Designing an antibody Fv against a PAC domain-containing protein

The target is a PAC domain-containing protein from Pseudomonadota, or possibly one domain of it: MINEFISKKALIAENKRLTQKIIEIEKQNQVVLDNSPVCTKIIDLDYNLQFMSASGVKALDIDDITEFYGTPYPLEFYTKSFKNDMILSLKKCHKTNEIVIHEAPIIDLNGNTLWFHSTIVPIGNDEGELDYFLVFSTDITKFKSLD

The starting binder, with VH and VL each numbered sequentially: VH: QVQLQQSGAELVKPGASVKLSCKASGYTFTDYSIYWVKQRPGQGLEWIGEIYTRLDITNFNEKFKSKATLTVDKSSSTAYMQLSSLTSEDSAVYYCTRLHPEEYWGQGTLVTVSA VL: DIQMTQSPASLSVSVGETVTITCRASENIDGYLAWYQQKQGKSPQLLVYAASNLADGVPSRFSGSGSGTQYSLKINSLQSEDFGSYYCQHDGDNRLTFGGGTKLEIK

Predicted structure:
């Protein structure tokens, strides 16, 4: 009786400690994502957007990115050519299970042309099966004008 | 199977308005934009505008911004284009299309503007 | 705005011949060019995207090529079902500018 009570109290305390640690780790991750110039996206196996980091939201002048979560990526307001290039790259990554890199221009919601270098990374679950894609995009517009 | 079914031919008088419909089936309507294209007899294709079906926001070719109004009804998976102040220049076949991820075109709607 | 100039405007040829249709952009479009086929009384259908990639189900007798401002669609060994109109399109921006078209007719 008393030993079981002490064990439950220890489990409750450890659960509280782990929960606080998770909160701290999540805060650190959010600070990194919010301050990174690299746009990070999570794309599921049906090619739907599950997450986009702040730099992409700002670069594309999106008011509320959460309205696009669970909807197809590339987003509907991208140019026809960018959407087609990106979906082909996602399908290649899906088929080969290898990193795919591409560069393409996009048009933001204000009509400005931006060039992005994108890296598509296949991510496996604990069983080694493909689970989702990470897409890292960097604005390279300045460097395209030098070429 | 994805299908865009357009409304039937229209015979209208100058100065009137007409509203064309484009019913989508075989996919989630709010996932992809609908584009509208004009083709006058014996002439090429001309982009009119695009409606973002989820956002209900339009992007127009400036030439058509005062001529066309694009709307959607999400509950019926139907896109609409209203053409106003019709003239003989508006006599054409009008297509609706979904251009991504695969291209699907409606069958076209003939609009004839005749006195 | 980018202008797309197609040539020839019409072409009269026989089944079995090889044809080439050209499309010139007013400025560099970086290979963002599509080709469409439109048979009489039908809606346009995509043949080629990104200058040289065949759309799914398009016969291998069609091929696209070009870069910069000059692009071509080639049809080898023309079949009776290939007669109709052909359009190029710049799709690298939100304008979707079409060329004026090429009507391919039986000689």

Every structure and outcome here reflects how a predictive model sees the interface, and none was measured in a lab.

Q: What does VL N94W do?

A: Predicted binding stays about the same, and the starting design remains the parent, the best design so far. Tryptophan rests against target I107 as asparagine did, so its larger ring seems to add little.

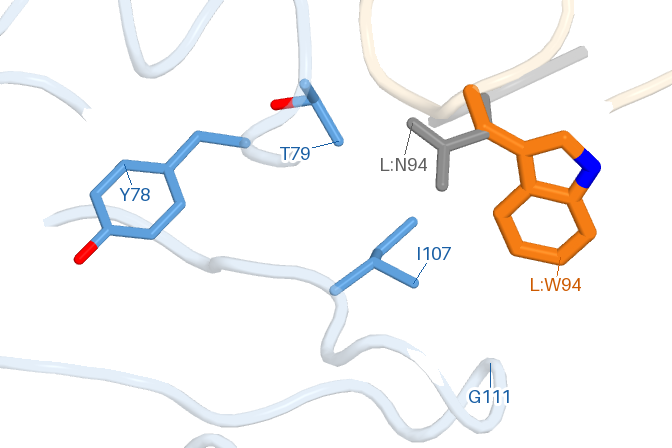
VL N94W near target Y78, T79, I107 and G111, with the old side chain gray, the new one orange and target residues blue. Dashes in these pictures mark polar contacts in a single prediction; the text follows the consensus of the predictions, so the two can differ.

Q: How does VH T53A + VL D91E + VL L96N fare?

A: Computed binding goes down, so the parent stays. VH A53 loses threonine's backbone hydrogen bond to target E76. VL E91 still touches target K80 but forfeits aspartate's salt bridge to it and hydrogen bonds to target S81, while VL N96 lets go of K80. Any of these losses could contribute.

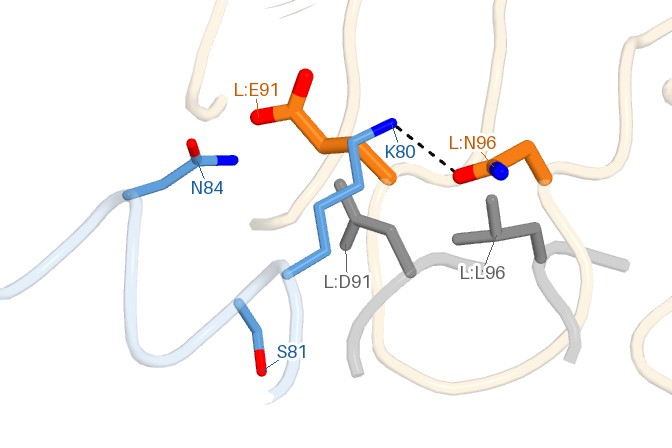
VL D91E + VL L96N beside target K80, S81 and N84.

Q: What about VH Y52K + VL D93G + VL L96I?

A: By the model, this candidate is far less likely to bind, and it is dropped. In the parent, VH Y52 lies against target E76 and F77, VL L96 meets target K80, and VL D93 only grazes the target. Removing the aromatic ring may hurt, but the candidate cannot be placed reliably enough to compare contacts.

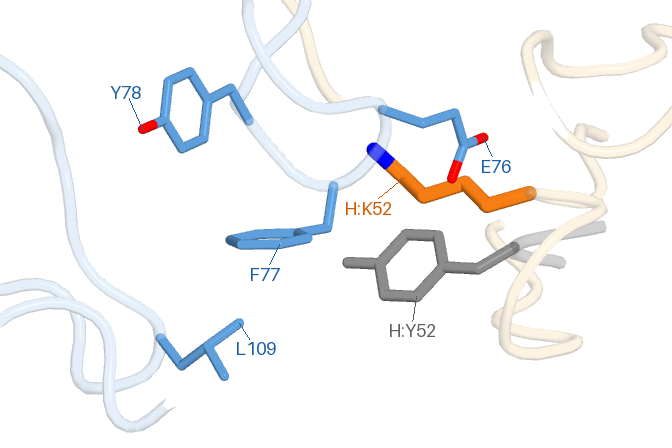
VH Y52K near target E76, F77, Y78 and L109.

Q: What follows from the charge reversal VH E50R?

A: Predicted binding is much weaker, and the parent stands. Glutamate only brushed target E76, whereas arginine forms a salt bridge with target D46 and a hydrogen bond to target N48 in a shifted pose. Contacts with target E76, F77 and I87 are lost, suggesting that the long cation does not suit the original fit.

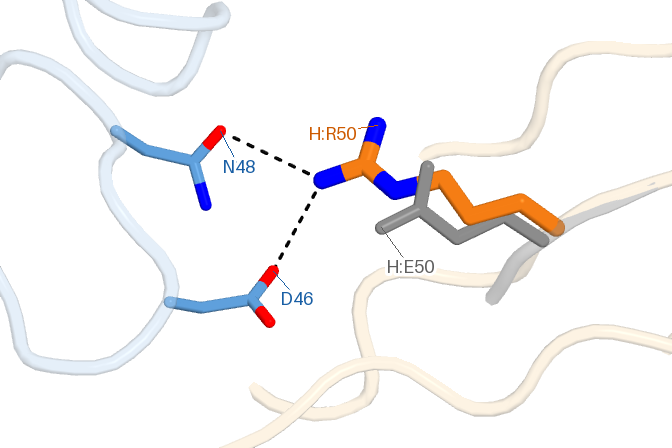
VH E50R with target D46 and N48, the old binder overlaid on the new pose.

Q: And VH E50K + VH L55K?

A: Computed binding falls sharply, so neither mutation is kept. VH K50 makes only glancing contact, and VH K55 trades leucine's packing against target F68 for a salt bridge with target E67. The VH T53 hydrogen bond to target E76 also goes. The new charge pair apparently cannot offset the losses.

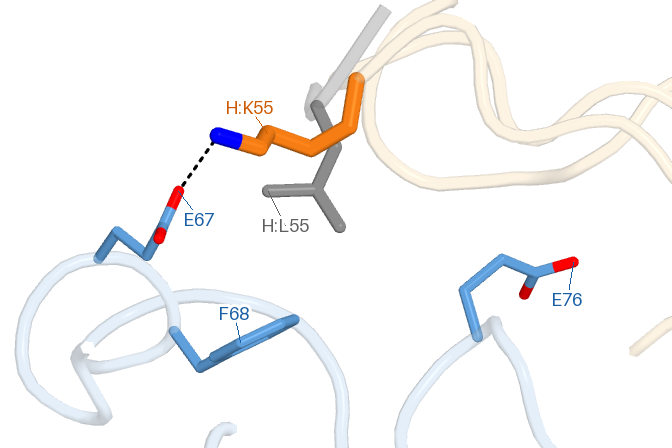
VH L55K beside target E67, F68 and E76.

Q: What happens with VH R54N + VH L99S?

A: Predicted binding hardly moves, and the parent stays. VH N54 exchanges arginine's contact with target T71 for a backbone hydrogen bond to target E76, and VH S99 still meets target K80. VL D91 loses its salt bridge to that lysine, so this bridge may be dispensable.

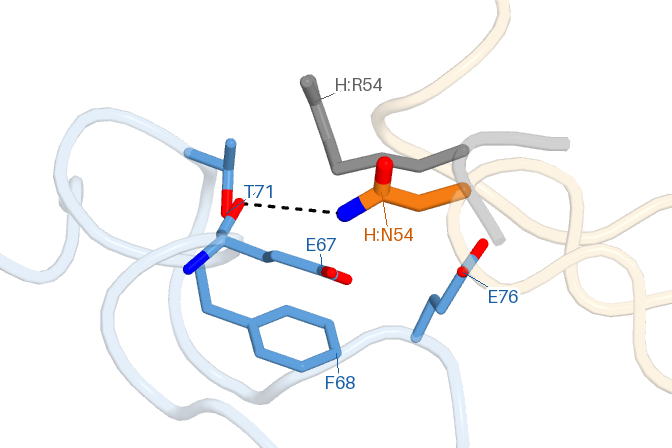
VH R54N near target E67, F68, T71 and E76.

Q: How does VL R95K compare?

A: It is predicted to bind more tightly and becomes the parent. Both side chains are positive and neither holds a steady contact with the target, so the contacts do not explain the gain.

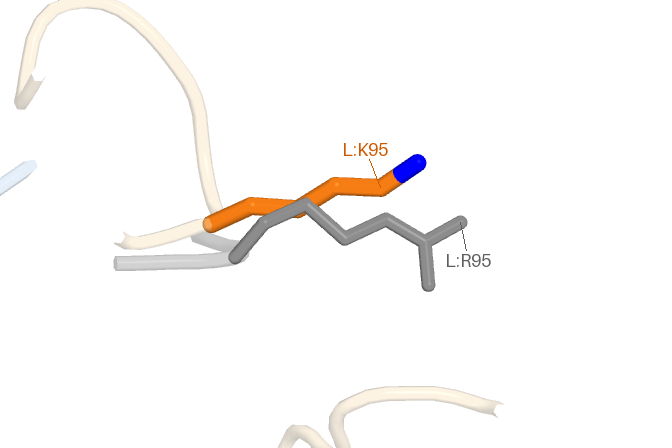
VL R95K, with no target residue near enough to draw.

Q: What comes of VH L99K + VL Y32F + VL D91N?

A: The combination is predicted to diminish binding greatly and is discarded. No dependable pose emerges. In the parent, VH L99 and VL D91 flank target K80, and VL Y32 lies against target S81 and P105. Adding a positive charge and removing a negative one beside a lysine is a plausible cause.

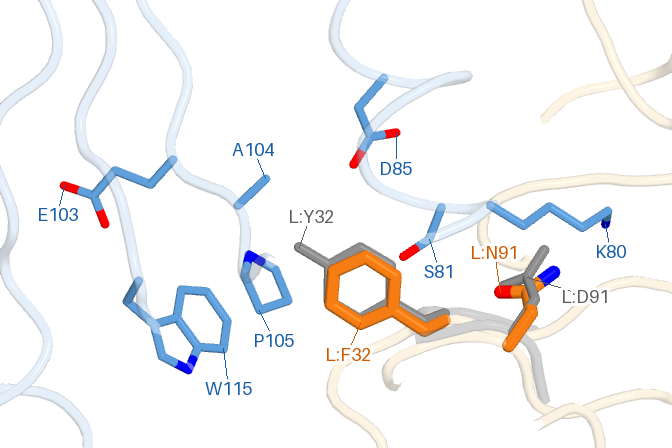
VL Y32F + VL D91N overlaid on the parent's pose, with target K80, S81, D85, E103, A104, P105 and W115.

Q: What does VH L99M + VH H100T do?

A: Computed binding goes up, and both mutations join the parent. Methionine, like leucine, offers target K80 a nonpolar surface. The smaller VH T100 stays against target K83 but gives up histidine's contact with target I87 and hydrogen bond to target N84, leaving the gain unexplained.

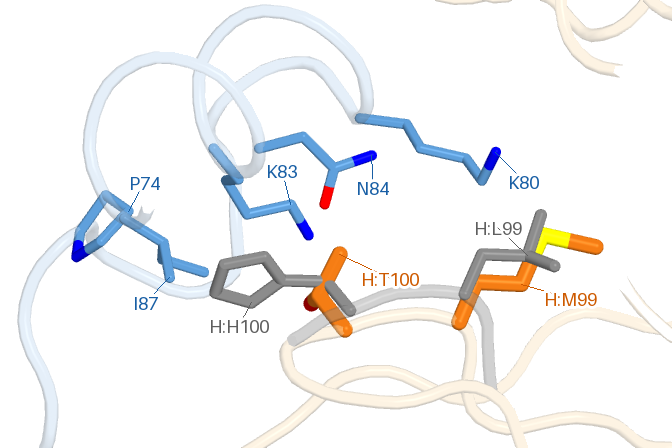
VH L99M + VH H100T among target P74, K80, K83, N84 and I87.

Q: How does VH L55R fare?

A: It is predicted to bind far more weakly and is not kept. Arginine still touches target F68 and gains a salt bridge with target E67, but loses leucine's backbone hydrogen bond to target E76. As with lysine here, reaching toward E67 may draw the loop out of position.

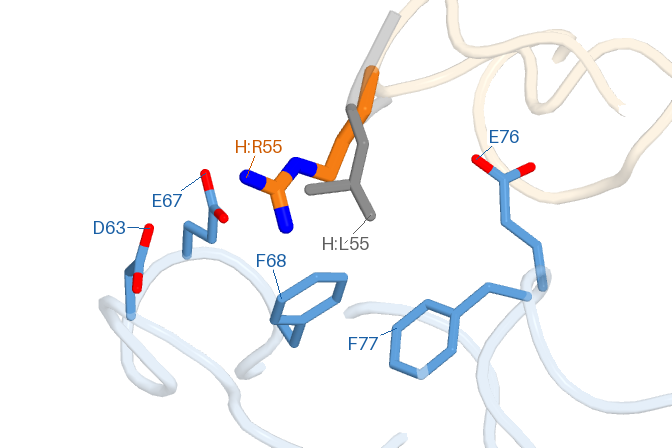
VH L55R near target D63, E67, F68, E76 and F77.

Q: What about VH E50D + VL D91Q?

A: Predicted binding is much weaker, so the parent stays. In this parent VH E50 forms a salt bridge with target K83, which the shorter aspartate seems unable to reach. Neutral VL Q91 keeps the backbone hydrogen bonds to target S81 but loses the bridge to target K80. VH Y52 also parts from target F77, and VH T53 stops bonding to target E76, which may matter more than either bridge.

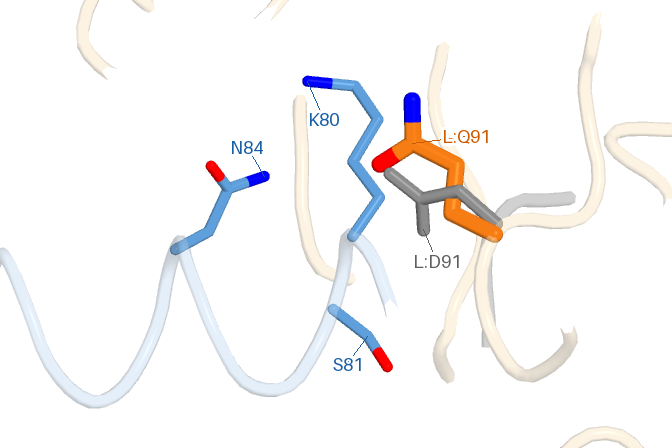
VL D91Q beside target K80, S81 and N84.

Q: Where does VH T53A + VH I57K lead?

A: Computed binding goes down, and the candidate is set aside. VH K57 just brushes target L109, where isoleucine made no steady contact. VH A53, lacking a hydroxyl, loses threonine's side-chain and backbone hydrogen bonds to target E76, the likelier cause.

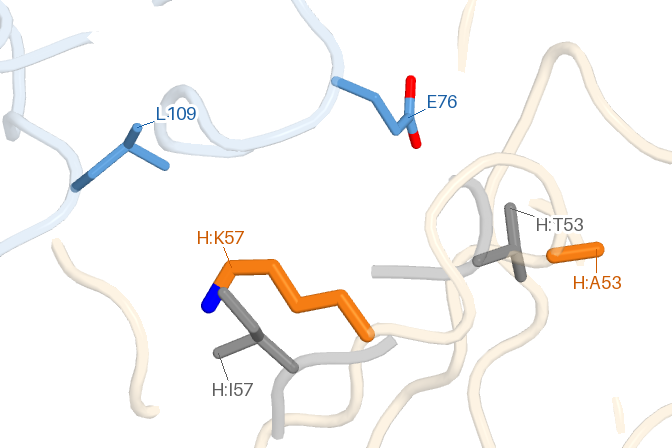
VH T53A + VH I57K with target E76 and L109.

Q: What happens with VH I57K + VL L33V + VL G92L?

A: Together they are predicted to boost binding, and all are carried forward. VL G92 only skimmed target S81, whereas leucine settles against target P105. VL Y32 adds contacts with target T79 and F82 and a hydrogen bond to the P105 backbone. VH K57 and VL V33, at positions previously out of steady contact, graze target D63 and S81 respectively. The added packing may outweigh the lost salt bridges from VH E50 and VL D91, though no mutation is tested alone.

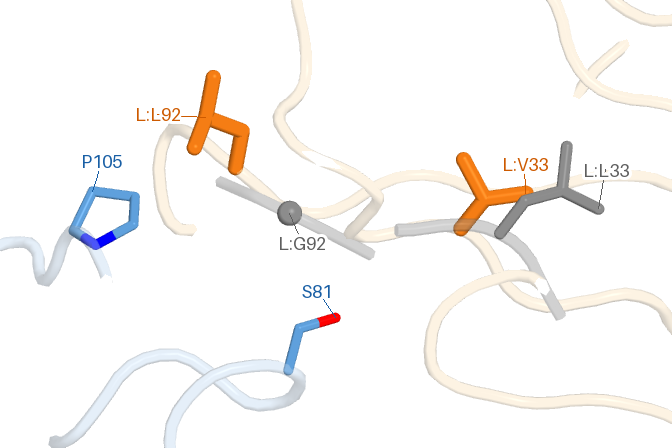
VL L33V + VL G92L beside target S81 and P105.

Q: And VH R54P + VH L55K?

A: The model finds this candidate much less likely to bind, so the parent stands. The old residues together covered target F68, T71 and F77, and both made backbone hydrogen bonds to target E76. Proline, which has no backbone NH to donate, loses steady contact, and lysine again pairs with target E67. Losing the loop's hold on E76 probably contributes.

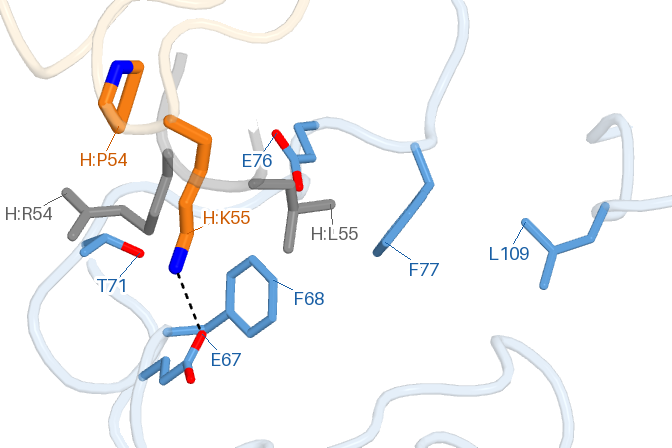
VH R54P + VH L55K near target E67, F68, T71, E76, F77 and L109.

Q: What does the reversion VH M99L do?

A: Computed binding is essentially unchanged, and methionine stays. Either side chain lies against target K80. This hints that VH H100T drove the earlier gain, although the parent has changed since.

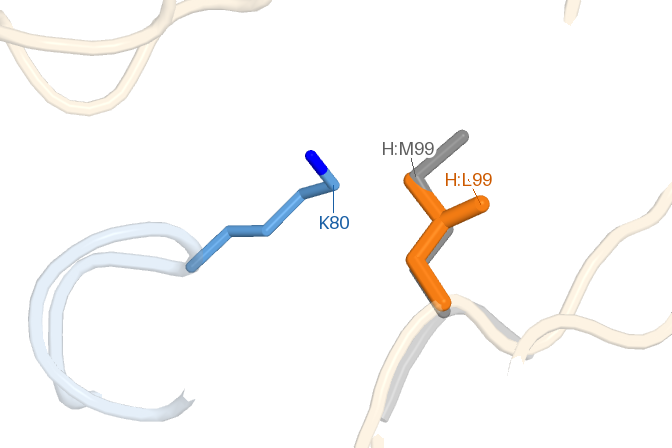
VH M99L beside target K80.

Q: How does the framework mutation VL Y49R compare?

A: Predicted binding holds level, and the parent keeps tyrosine. Arginine retains contact with target L88 but leaves target N84. VH M99 and VH T100 gain hydrogen bonds to that asparagine, perhaps compensating.

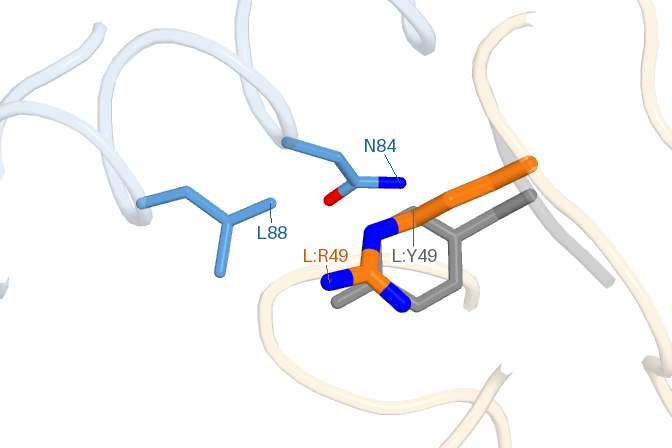
VL Y49R with target N84 and L88.

Q: What comes of VH Y52F + VH E103Q + VL D93K?

A: The candidate is predicted to bind more weakly and is dropped. VH F52 keeps tyrosine's contacts with target E76 and F77, and VL K93 grazes target I107 as aspartate did. Neutral VH Q103 loses the salt bridge to target K80, a likely cost, though VL Y32 also sheds contacts with target T79, F82 and the P105 backbone.

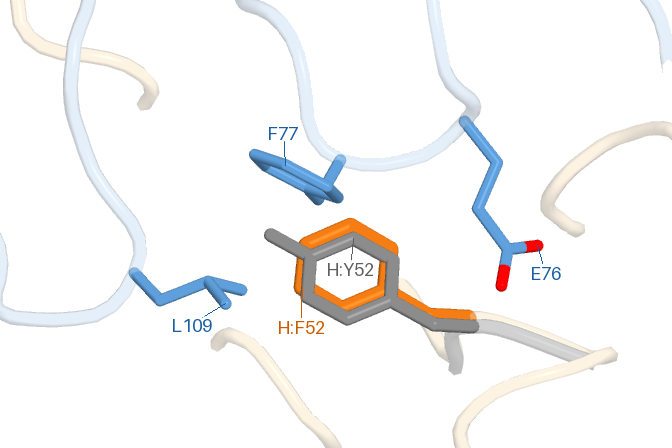
VH Y52F near target E76, F77 and L109.

The best design carries VH I57K + VH L99M + VH H100T + VL L33V + VL G92L + VL R95K and is predicted to bind far more tightly than the start, with a confidently modelled interface: VH: QVQLQQSGAELVKPGASVKLSCKASGYTFTDYSIYWVKQRPGQGLEWIGEIYTRLDKTNFNEKFKSKATLTVDKSSSTAYMQLSSLTSEDSAVYYCTRMTPEEYWGQGTLVTVSA VL: DIQMTQSPASLSVSVGETVTITCRASENIDGYVAWYQQKQGKSPQLLVYAASNLADGVPSRFSGSGSGTQYSLKINSLQSEDFGSYYCQHDLDNKLTFGGGTKLEIK

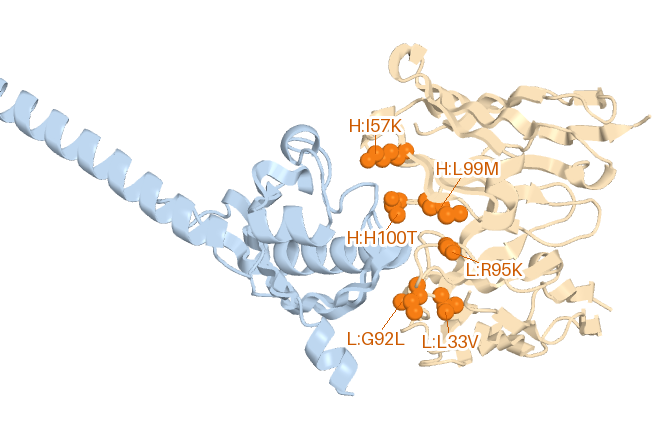
The final complex, with the target pale blue, the binder pale orange and side chains that differ from the start as orange spheres.

The predictions favor a binder that surrounds target K80 with acidic, polar and nonpolar partners: a salt bridge from VH E103, hydrogen bonds from VL Y36 and VL Q89, and methionine or leucine at VH 99. VL D91 hydrogen-bonds to target K80 and S81, and every candidate replacing it has weaker predicted binding, though always alongside other mutations.

They also favor an intact CDR-H2 hold on target E76, F68 and F77, with an aromatic ring at VH 52, threonine at VH 53, backbone hydrogen bonds from VH 53 to 55, and leucine at VH 55. Around target P105 they favor tyrosine at VL 32 and nonpolar bulk at VL 92, while a small threonine at VH 100 suits target K83.

The changes to avoid, by these predictions, are lysine or arginine at VH 55, replacing VH E50, and removing negative charge around target K80. A new salt bridge to target E67 appears a poor trade for the packing and hydrogen bonds it displaces.